# Shaping a nanobody interface, mutation by mutation

The target is a type I restriction modification DNA specificity domain-containing protein from Oscillospiraceae.

Target sequence: MLLKDVADILFSFPQKSKETLENNWLWLSSSCLQEDNRILTLQEENNFIPDEGLRVYHGDVIIRRVQPQFVNYISEDKDYMVGQNLAIVRARNNIYPKYLAFILEANLGCLYKDMAGAAVPAIKRGRFDELDIGDLPDMKKQCAIGEVWWLLKEKKKLSQRLLEQEKMLIELKLKHLVKHRGN

Starting nanobody, numbered sequentially along the chain: EVQLQASGGGFVQPGGSLRLSCAASGYTLSRRTIGWFRQAPGKEREFVSAIFGGGGDNTYYADSVKGRFTISRDNSKNTVYLQMNSLRAEDTATYYCAPEPPFGPFFLVTGYDYWGQGTQVTVSS

Folding the sequences together gives this model.
């Protein structure tokens, strides 16, 4: 079964969208995507939504077009938009979206396997479309696998946040020791 | 604090049709997986149908309703619908809609912490 059989692959619009922009949309660049599934947004991006951006929905899978090493599953209630630097992989035809995220991430190497060299080009739609994802299990099995994948992403996210908090506490203690030395 | 309101229930004869609506204020339904559930008197609540997030028509149905019920979404009205055709006496129940919980399979009733009022569907001669 190919990725195009179960998902739409969205890069950009050939023309500007006619949709009314009624809300502040968060623009996602490649640097916003984190391996632990966090999406980091710059505060100043809240006020800038270009017409040629692509709207992102809950359950979409977001992936970099240049040497992707992970995917991001959209589980947040935020208005995101992406440009041509990211691809949206949108589940269709009775695939569980978290399972789609898992199977795409498991097969990333196939997207750029023969694109060696210093200047690897962006992955085109045809490579996404023709990606072999194997046979689709029944929905109960898709949910079991997808939920395990999602829990592992959440575990990684929590571990990274704990590490960041520990680093901050250590840095504050070291700054305190320097301030009180010689006093 | 997110509470979805199901509506459109009523009385109908066997073989008839009804369309249920699921709406919310201050909550964007097009961005979420929304499930329909039902509970008949004296029975446990059970899964009926779901429409996944992602702006498409990615749907899933319980075997008991497949081919008779159609779930859909109208993003312009922030509403999810359940079109129920070829209704049978066993479809008599209170119907509920709910957003997918943060964790756990969308079809498991026990994963849901909060239910709205629901809407009564009665299929009777």
């Amino acid at each position: 079964m190919l990725l195009k059989d179960v998902a739409d692959i969205l890069f950009s619009f050939p023309q500007k969208s006619k949709e009314t922009l009624e809300n502040n949309w968060l623009w996602l660049s490649s640097s916003c995507l984190q391996e632990d599934n966090r999406i980091l947004t710059l505060q100043e991006e809240n006020n800038f939504i270009p017409d040629e951006g692509l709207r992102v929905y809950h359950g979409d899978v977001i992936i970099r077009r240049v040497q992707p090493q992970f995917v991001n599953y959209i589980s947040e209630d935020k208005d995101y938009m992406v440009g041509q630097n990211l691809a949206i992989v949108r589940a269709r035809n009775n695939i569980y979206p978290k399972y789609l995220a898992f199977i795409l991430e498991a097969n990333l190497g196939c997207l750029y396997k023969d694109m060696a060299g210093a200047a690897v080009p962006a992955i085109k739609r045809g490579r996404f479309d023709e990606l072999d994802i194997g046979d689709l299990p029944d929905m109960k099995k898709q949910c079991a696998i997808g939920e395990v994948w999602w829990l592992l992403k959440e575990k990684k996210k929590l571990s990274q946040r704990l590490l960041e908090q520990e680093k901050m506490l250590i840095e504050l203690k070291l700054k305190h020791l320097v301030k009180h030395r010689g006093n | 604090e997110v509470q979805l309101q199901a509506s459109g229930g009523g009385f109908v004869q066997p073989g008839g049709s009804l369309r249920l609506s699921c709406a919310a204020s201050g909550y964007t339904l097009s961005r979420r997986t929304i499930g329909w559930f039902r509970q008949a008197p004296g029975k446990e609540r059970e899964f009926v149908s779901a429409i996944f997030g992602g702006g498409g028509d990615n749907t899933y149905y319980a075997d008991s309703v497949k081919g008779r019920f159609t779930i859909s979404r109208d993003n312009s009205k922030n509403t999810v619908y359940l079109q129920m055709n070829s209704l049978r006496a066993e479809d008599t129940a209170t119907y509920y809609c709910a957003p997918e919980p943060p964790f756990g399979p969308f079809f498991l009733v026990t994963g849901y912490d909060y239910w709205g009022q629901g809407t009564q569907v009665t299929v009777s001669s």

All structures and binding effects here are computational predictions, not experimental measurements.

## CDR3 and the target's helices

What happens with G53A in CDR2 plus F103S and F106P in CDR3?

Prediction: This candidate is expected to be a stronger binder and becomes the incumbent. Ser103 gives up phenylalanine's packing against target Trp150, Leu151 and Glu154, while Pro106 keeps target Tyr96 but releases Met139 and Cys143. Ala53 grazes more of the target than glycine did. Binder Gly55 gains a backbone hydrogen bond to target Ala91, and binder Glu100 a salt bridge to target Lys98, perhaps offsetting the lost packing.

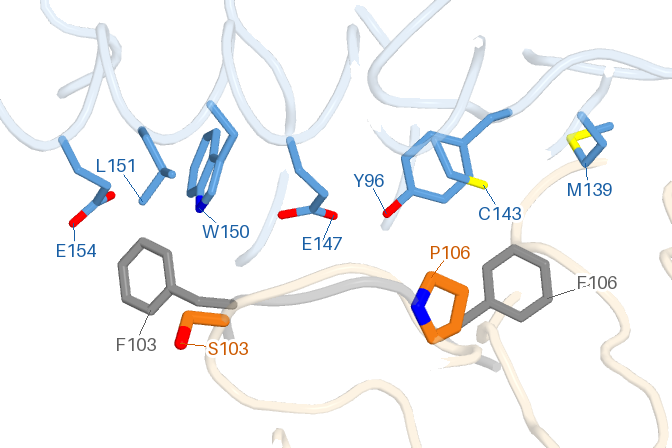
F106P and F103S near target Tyr96, Met139 and Trp150, with old side chains gray, new ones orange and target residues blue. In every panel, a dashed line is a polar contact in that particular model; the discussion ignores those that don't recur across predictions.

How does the incumbent respond to A53M, E100D and P106G?

Prediction: Expect a much weaker binder, with no reliable pose. Methionine adds bulk at a light contact, aspartate shortens the side chain that reached target Lys98, and glycine removes the ring against target Tyr96. Any could be responsible.

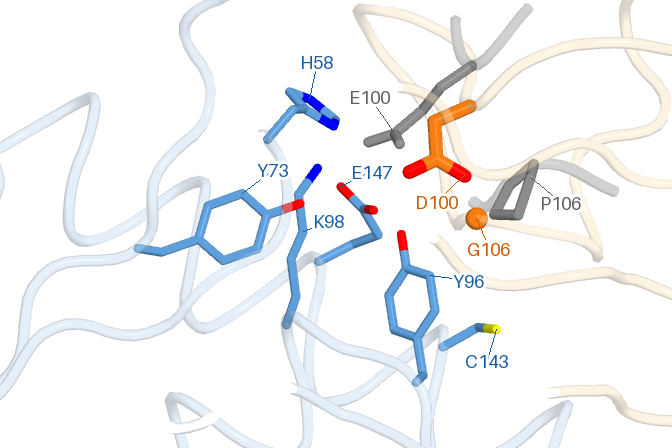
E100D and P106G near target Tyr96, Lys98 and Glu147.

What about the reversion P106F alone?

Prediction: Weaker binding is expected. Phenylalanine regains target Met139 and Cys143, but the pose shifts. Despite new contacts elsewhere, binder Gly55 loses its bond to target Ala91, and CDR1 loses packing on target Tyr57 and His58. Proline's rigidity may matter more than a larger contact surface.

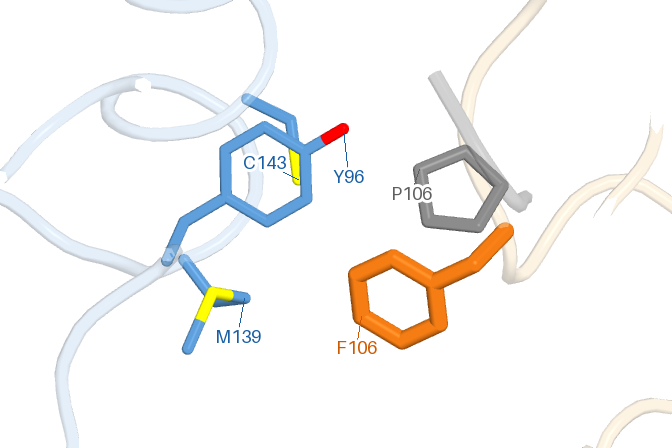
P106F with target Tyr96, Met139 and Cys143.

Next door in CDR3, what does F107I do?

Prediction: The candidate is expected to be a stronger binder and takes over as incumbent. Isoleucine packs against target Lys140 and Cys143, just as phenylalanine did, so the contacts don't explain the gain. A compact, branched side chain may fit this helix better.

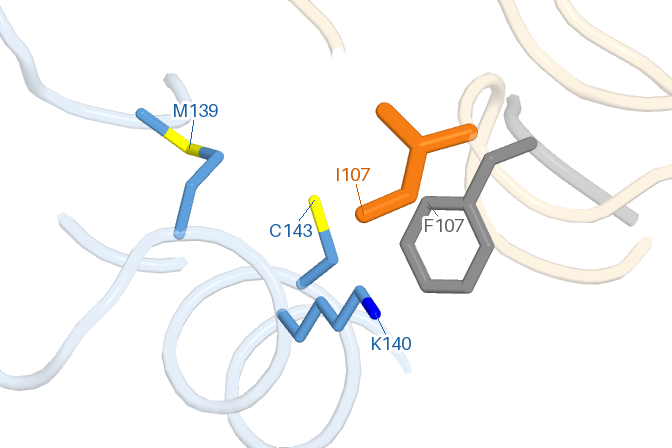
F107I beside target Met139, Lys140 and Cys143.

How does P105L fare alongside the reversions A53G and P106F?

Prediction: Binding is expected to be far weaker. The pose moves, and Leu105 retains target Glu147 but loses Cys143. Phe106 leaves target Tyr96, and Gly53 only brushes target Pro97. Removing both prolines may loosen CDR3, though their effects aren't separated here.

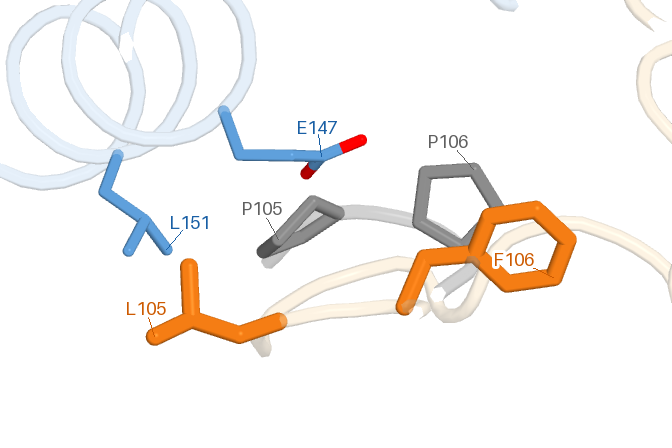
P105L and P106F near target Glu147 and Leu151, with the old binder laid onto the new pose.

## CDR1, CDR2 and the target's loops

What comes of pairing N58S in CDR2 with P105K in CDR3?

Prediction: A much weaker binder is expected. Binder Asn58 hydrogen-bonds to the backbone of target Arg92, Asn94 and Ile95, and the shorter serine misses Asn94. Lys105 hardly reaches target Glu147, despite their opposite charges, and loses proline's packing on Cys143. Either mutation could contribute.

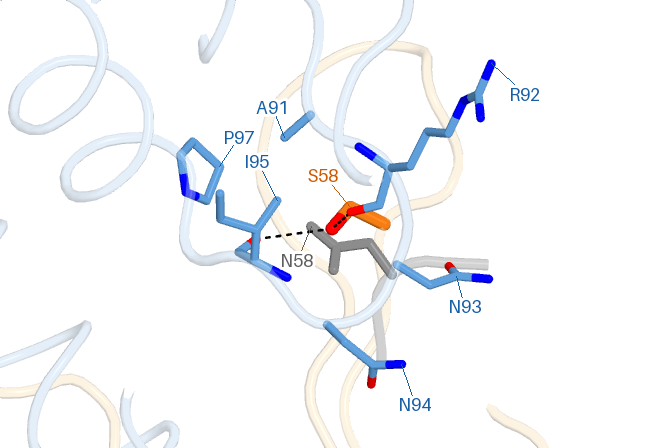
N58S beside the target stretch from Ala91 to Ile95.

And R31Y in CDR1, combined with N58W and I107L?

Prediction: This should be a far weaker binder, and no dependable pose emerges. Binder Arg31 had rested on target Tyr57, and binder Ile107 on target Lys140 and Cys143. Tryptophan at 58 replaces a small hydrogen-bonding amide with a bulky ring, a plausible but unisolated cause.

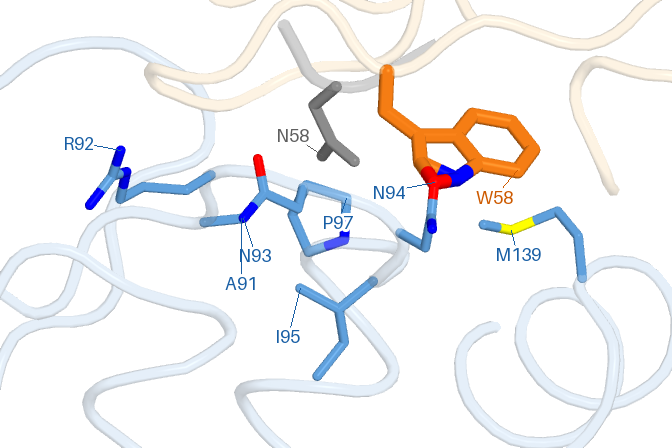
N58W with target Arg92, Asn94 and Ile95.

What if CDR1 takes both R31Y and R32H?

Prediction: The candidate is expected to bind about as well as the incumbent, which stays. Tyr31 still packs on target Tyr57 and removes a positive charge near target Arg90. His32 keeps target His58, trading the salt bridge to target Asp77 for a hydrogen bond. These substitutions seem tolerated together, though a gain and a loss could be cancelling.

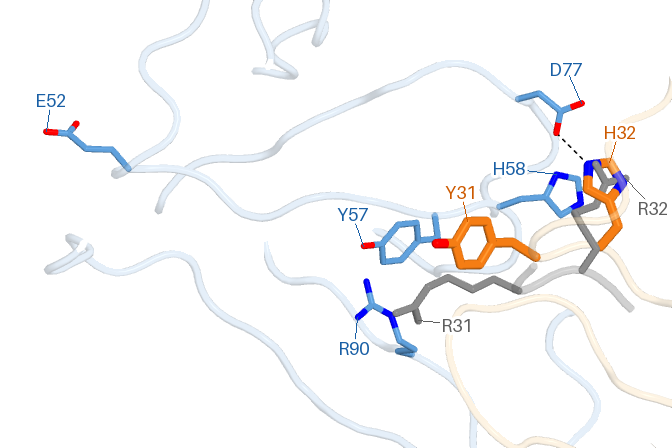
R31Y and R32H near target Tyr57, His58, Asp77 and Arg90.

Where do R31I, P105K and P106I lead?

Prediction: They are expected to make a much weaker binder. Ile31 preserves the packing on target Tyr57, but Lys105 loses target Cys143, and Ile106 gives up Tyr96 without finding another stable partner. Binder Ile107 also slips off target Lys140, suggesting that the trouble lies in CDR3.

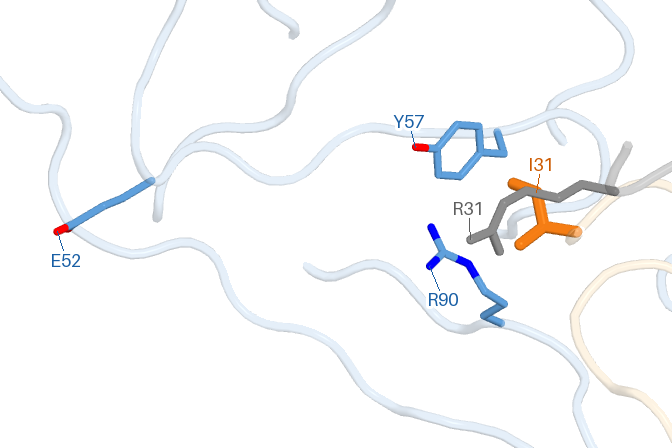
R31I with target Glu52, Tyr57 and Arg90.

## Around the CDR3 glycine

What is the effect of R32H, G104D and P105K together?

Prediction: Far weaker binding is expected, with no trustworthy pose. Binder Gly104 lay just within reach of target Glu147, so aspartate could bring like charges together. Lysine again replaces the proline that packed on target Cys143. R32H, tolerated earlier alongside R31Y, is a less likely cause.

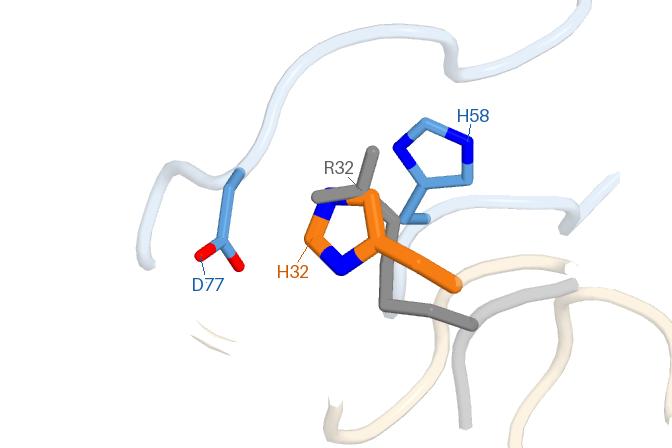
R32H beside target His58 and Asp77.

How do the aromatic mutations A53W and G104Y play out?

Prediction: The expected result is a much weaker binder that the modelling cannot place reliably. Binder Ala53 skimmed target His58, Gly59, Ala91 and Pro97, while binder Gly104 skimmed target Glu147. Either site may lack room for a large ring.

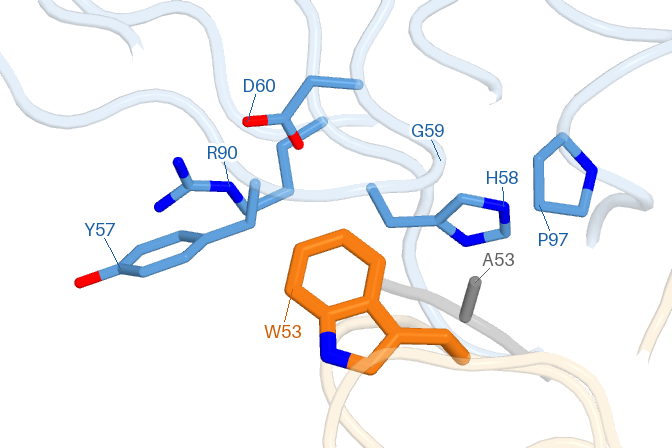
A53W among target His58, Gly59 and Pro97.

What about the polar pair G104S and I107N?

Prediction: This candidate is expected to be a far weaker binder. Neither new residue holds a lasting target contact, and the pose shifts. Asparagine gives up isoleucine's nonpolar packing on target Lys140 and Cys143, while serine may restrict a backbone shape that glycine allows. Their effects can't be separated.

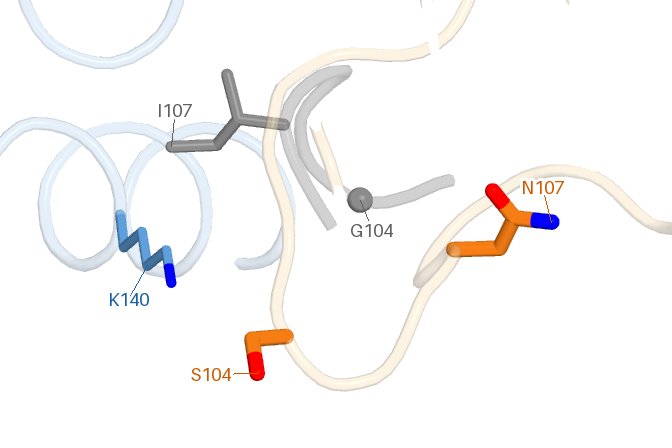
I107N and G104S near target Lys140, with the old binder laid onto the new pose.

## The polar contacts of CDR2 and CDR3

What follows from reversing a CDR3 charge with E100R?

Prediction: Much weaker binding is expected, and no convincing pose is found. Although binder Glu100 sits near the like-charged target Glu147, it hydrogen-bonds to target Tyr96 and forms a salt bridge with Lys98. Arginine would turn that attraction into repulsion, which probably outweighs any benefit near Glu147.

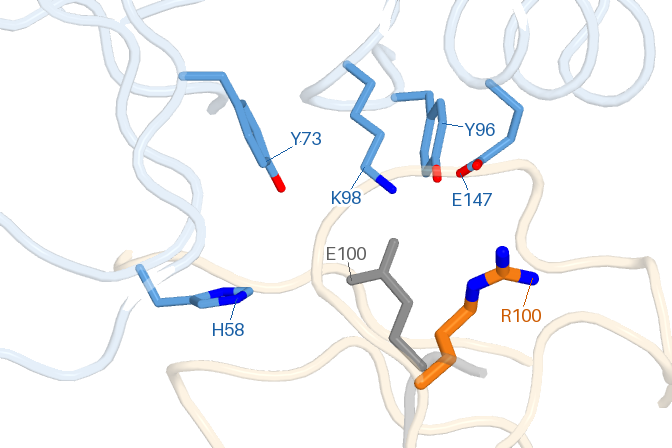
E100R near target Tyr96, Lys98 and Glu147, with the variant laid onto the earlier design's pose.

How does the conservative CDR2 mutation N58Q fare?

Prediction: On its own, it is expected to give a far weaker binder, without a credible pose. Glutamine keeps the amide but adds a methylene. The hydrogen bonds to the backbone of target Asn94 and Ile95 probably depend on asparagine's exact reach, consistent with the serine and tryptophan candidates.

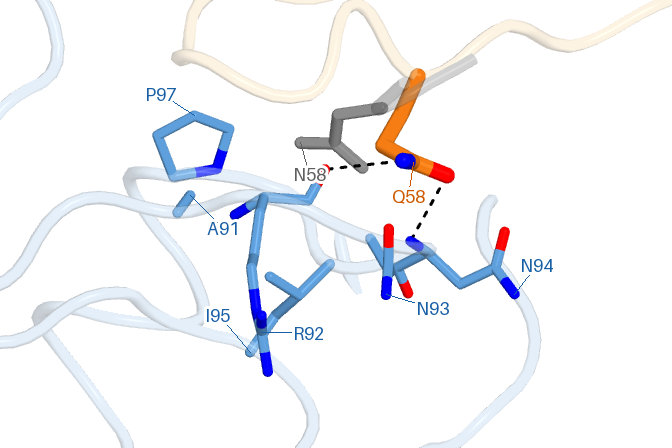
N58Q beside target Arg92, Asn94 and Ile95.

What do G56A in CDR2 and G111S in CDR3 bring?

Prediction: The candidate is expected to be a stronger binder and becomes the incumbent. Neither new residue touches the target consistently, though Gly56 had grazed target Arg92. Neighboring binder Asp57 gains a salt bridge to Arg92 and a hydrogen bond to the backbone of target Asn93, while binder Glu100 loses its bond to target Tyr96. Replacing glycines may steady the loops, but neither mutation can be credited alone.

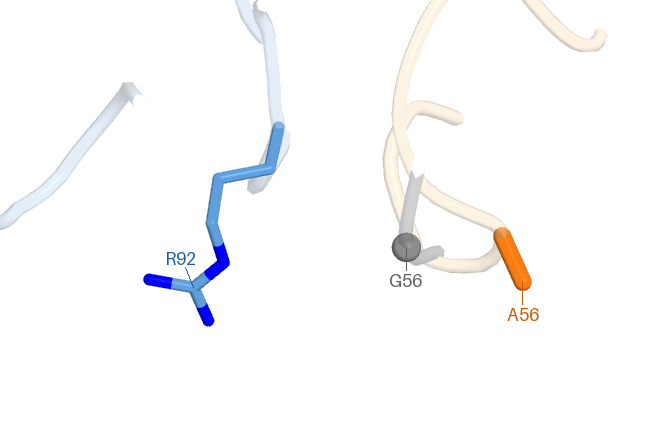
G56A beside target Arg92.

## The interface as a whole

The best design carries G53A, G56A, F103S, F106P, F107I and G111S. It has a confidently modelled interface and is expected to be a much stronger binder than the starting nanobody.

Its sequence: EVQLQASGGGFVQPGGSLRLSCAASGYTLSRRTIGWFRQAPGKEREFVSAIFAGGADNTYYADSVKGRFTISRDNSKNTVYLQMNSLRAEDTATYYCAPEPPSGPPILVTSYDYWGQGTQVTVSS

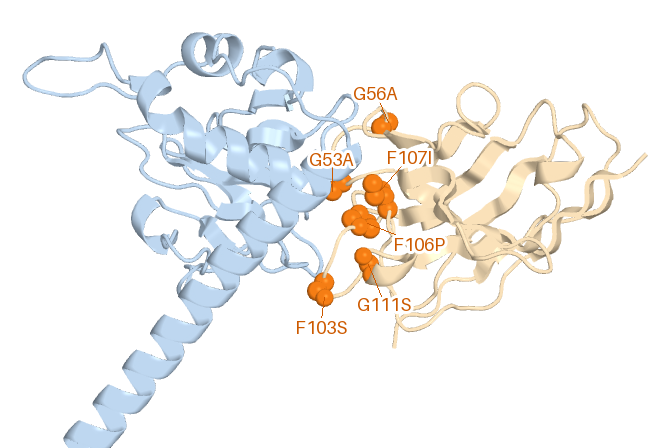
The whole final complex, with the target pale blue, the binder pale orange and side chains that differ from the start as orange spheres.

Along the target's Ala91 to Ile95 stretch, the predictions favor precise polar contacts: binder Asn58 bonding to the backbone, supported by Gly55 and Thr59, and Asp57 pairing with target Arg92. They also favor binder Glu100 opposite target Lys98.

Across target Tyr96 and the helix bearing Met139, Lys140 and Cys143, they favor compact nonpolar side chains at binder Pro105, Pro106 and Ile107. Binder Phe52 and Tyr60 add aromatic packing but were never varied. CDR1 appears more forgiving, provided it still meets target Tyr57, His58 and Asp77.

The clearest things to avoid are lengthening binder Asn58, reversing Glu100's charge and restoring phenylalanine at 106 or 107. Bulk at binder position 53 and replacements for Gly104 or Pro105 also look unfavorable, though they appeared only in combinations.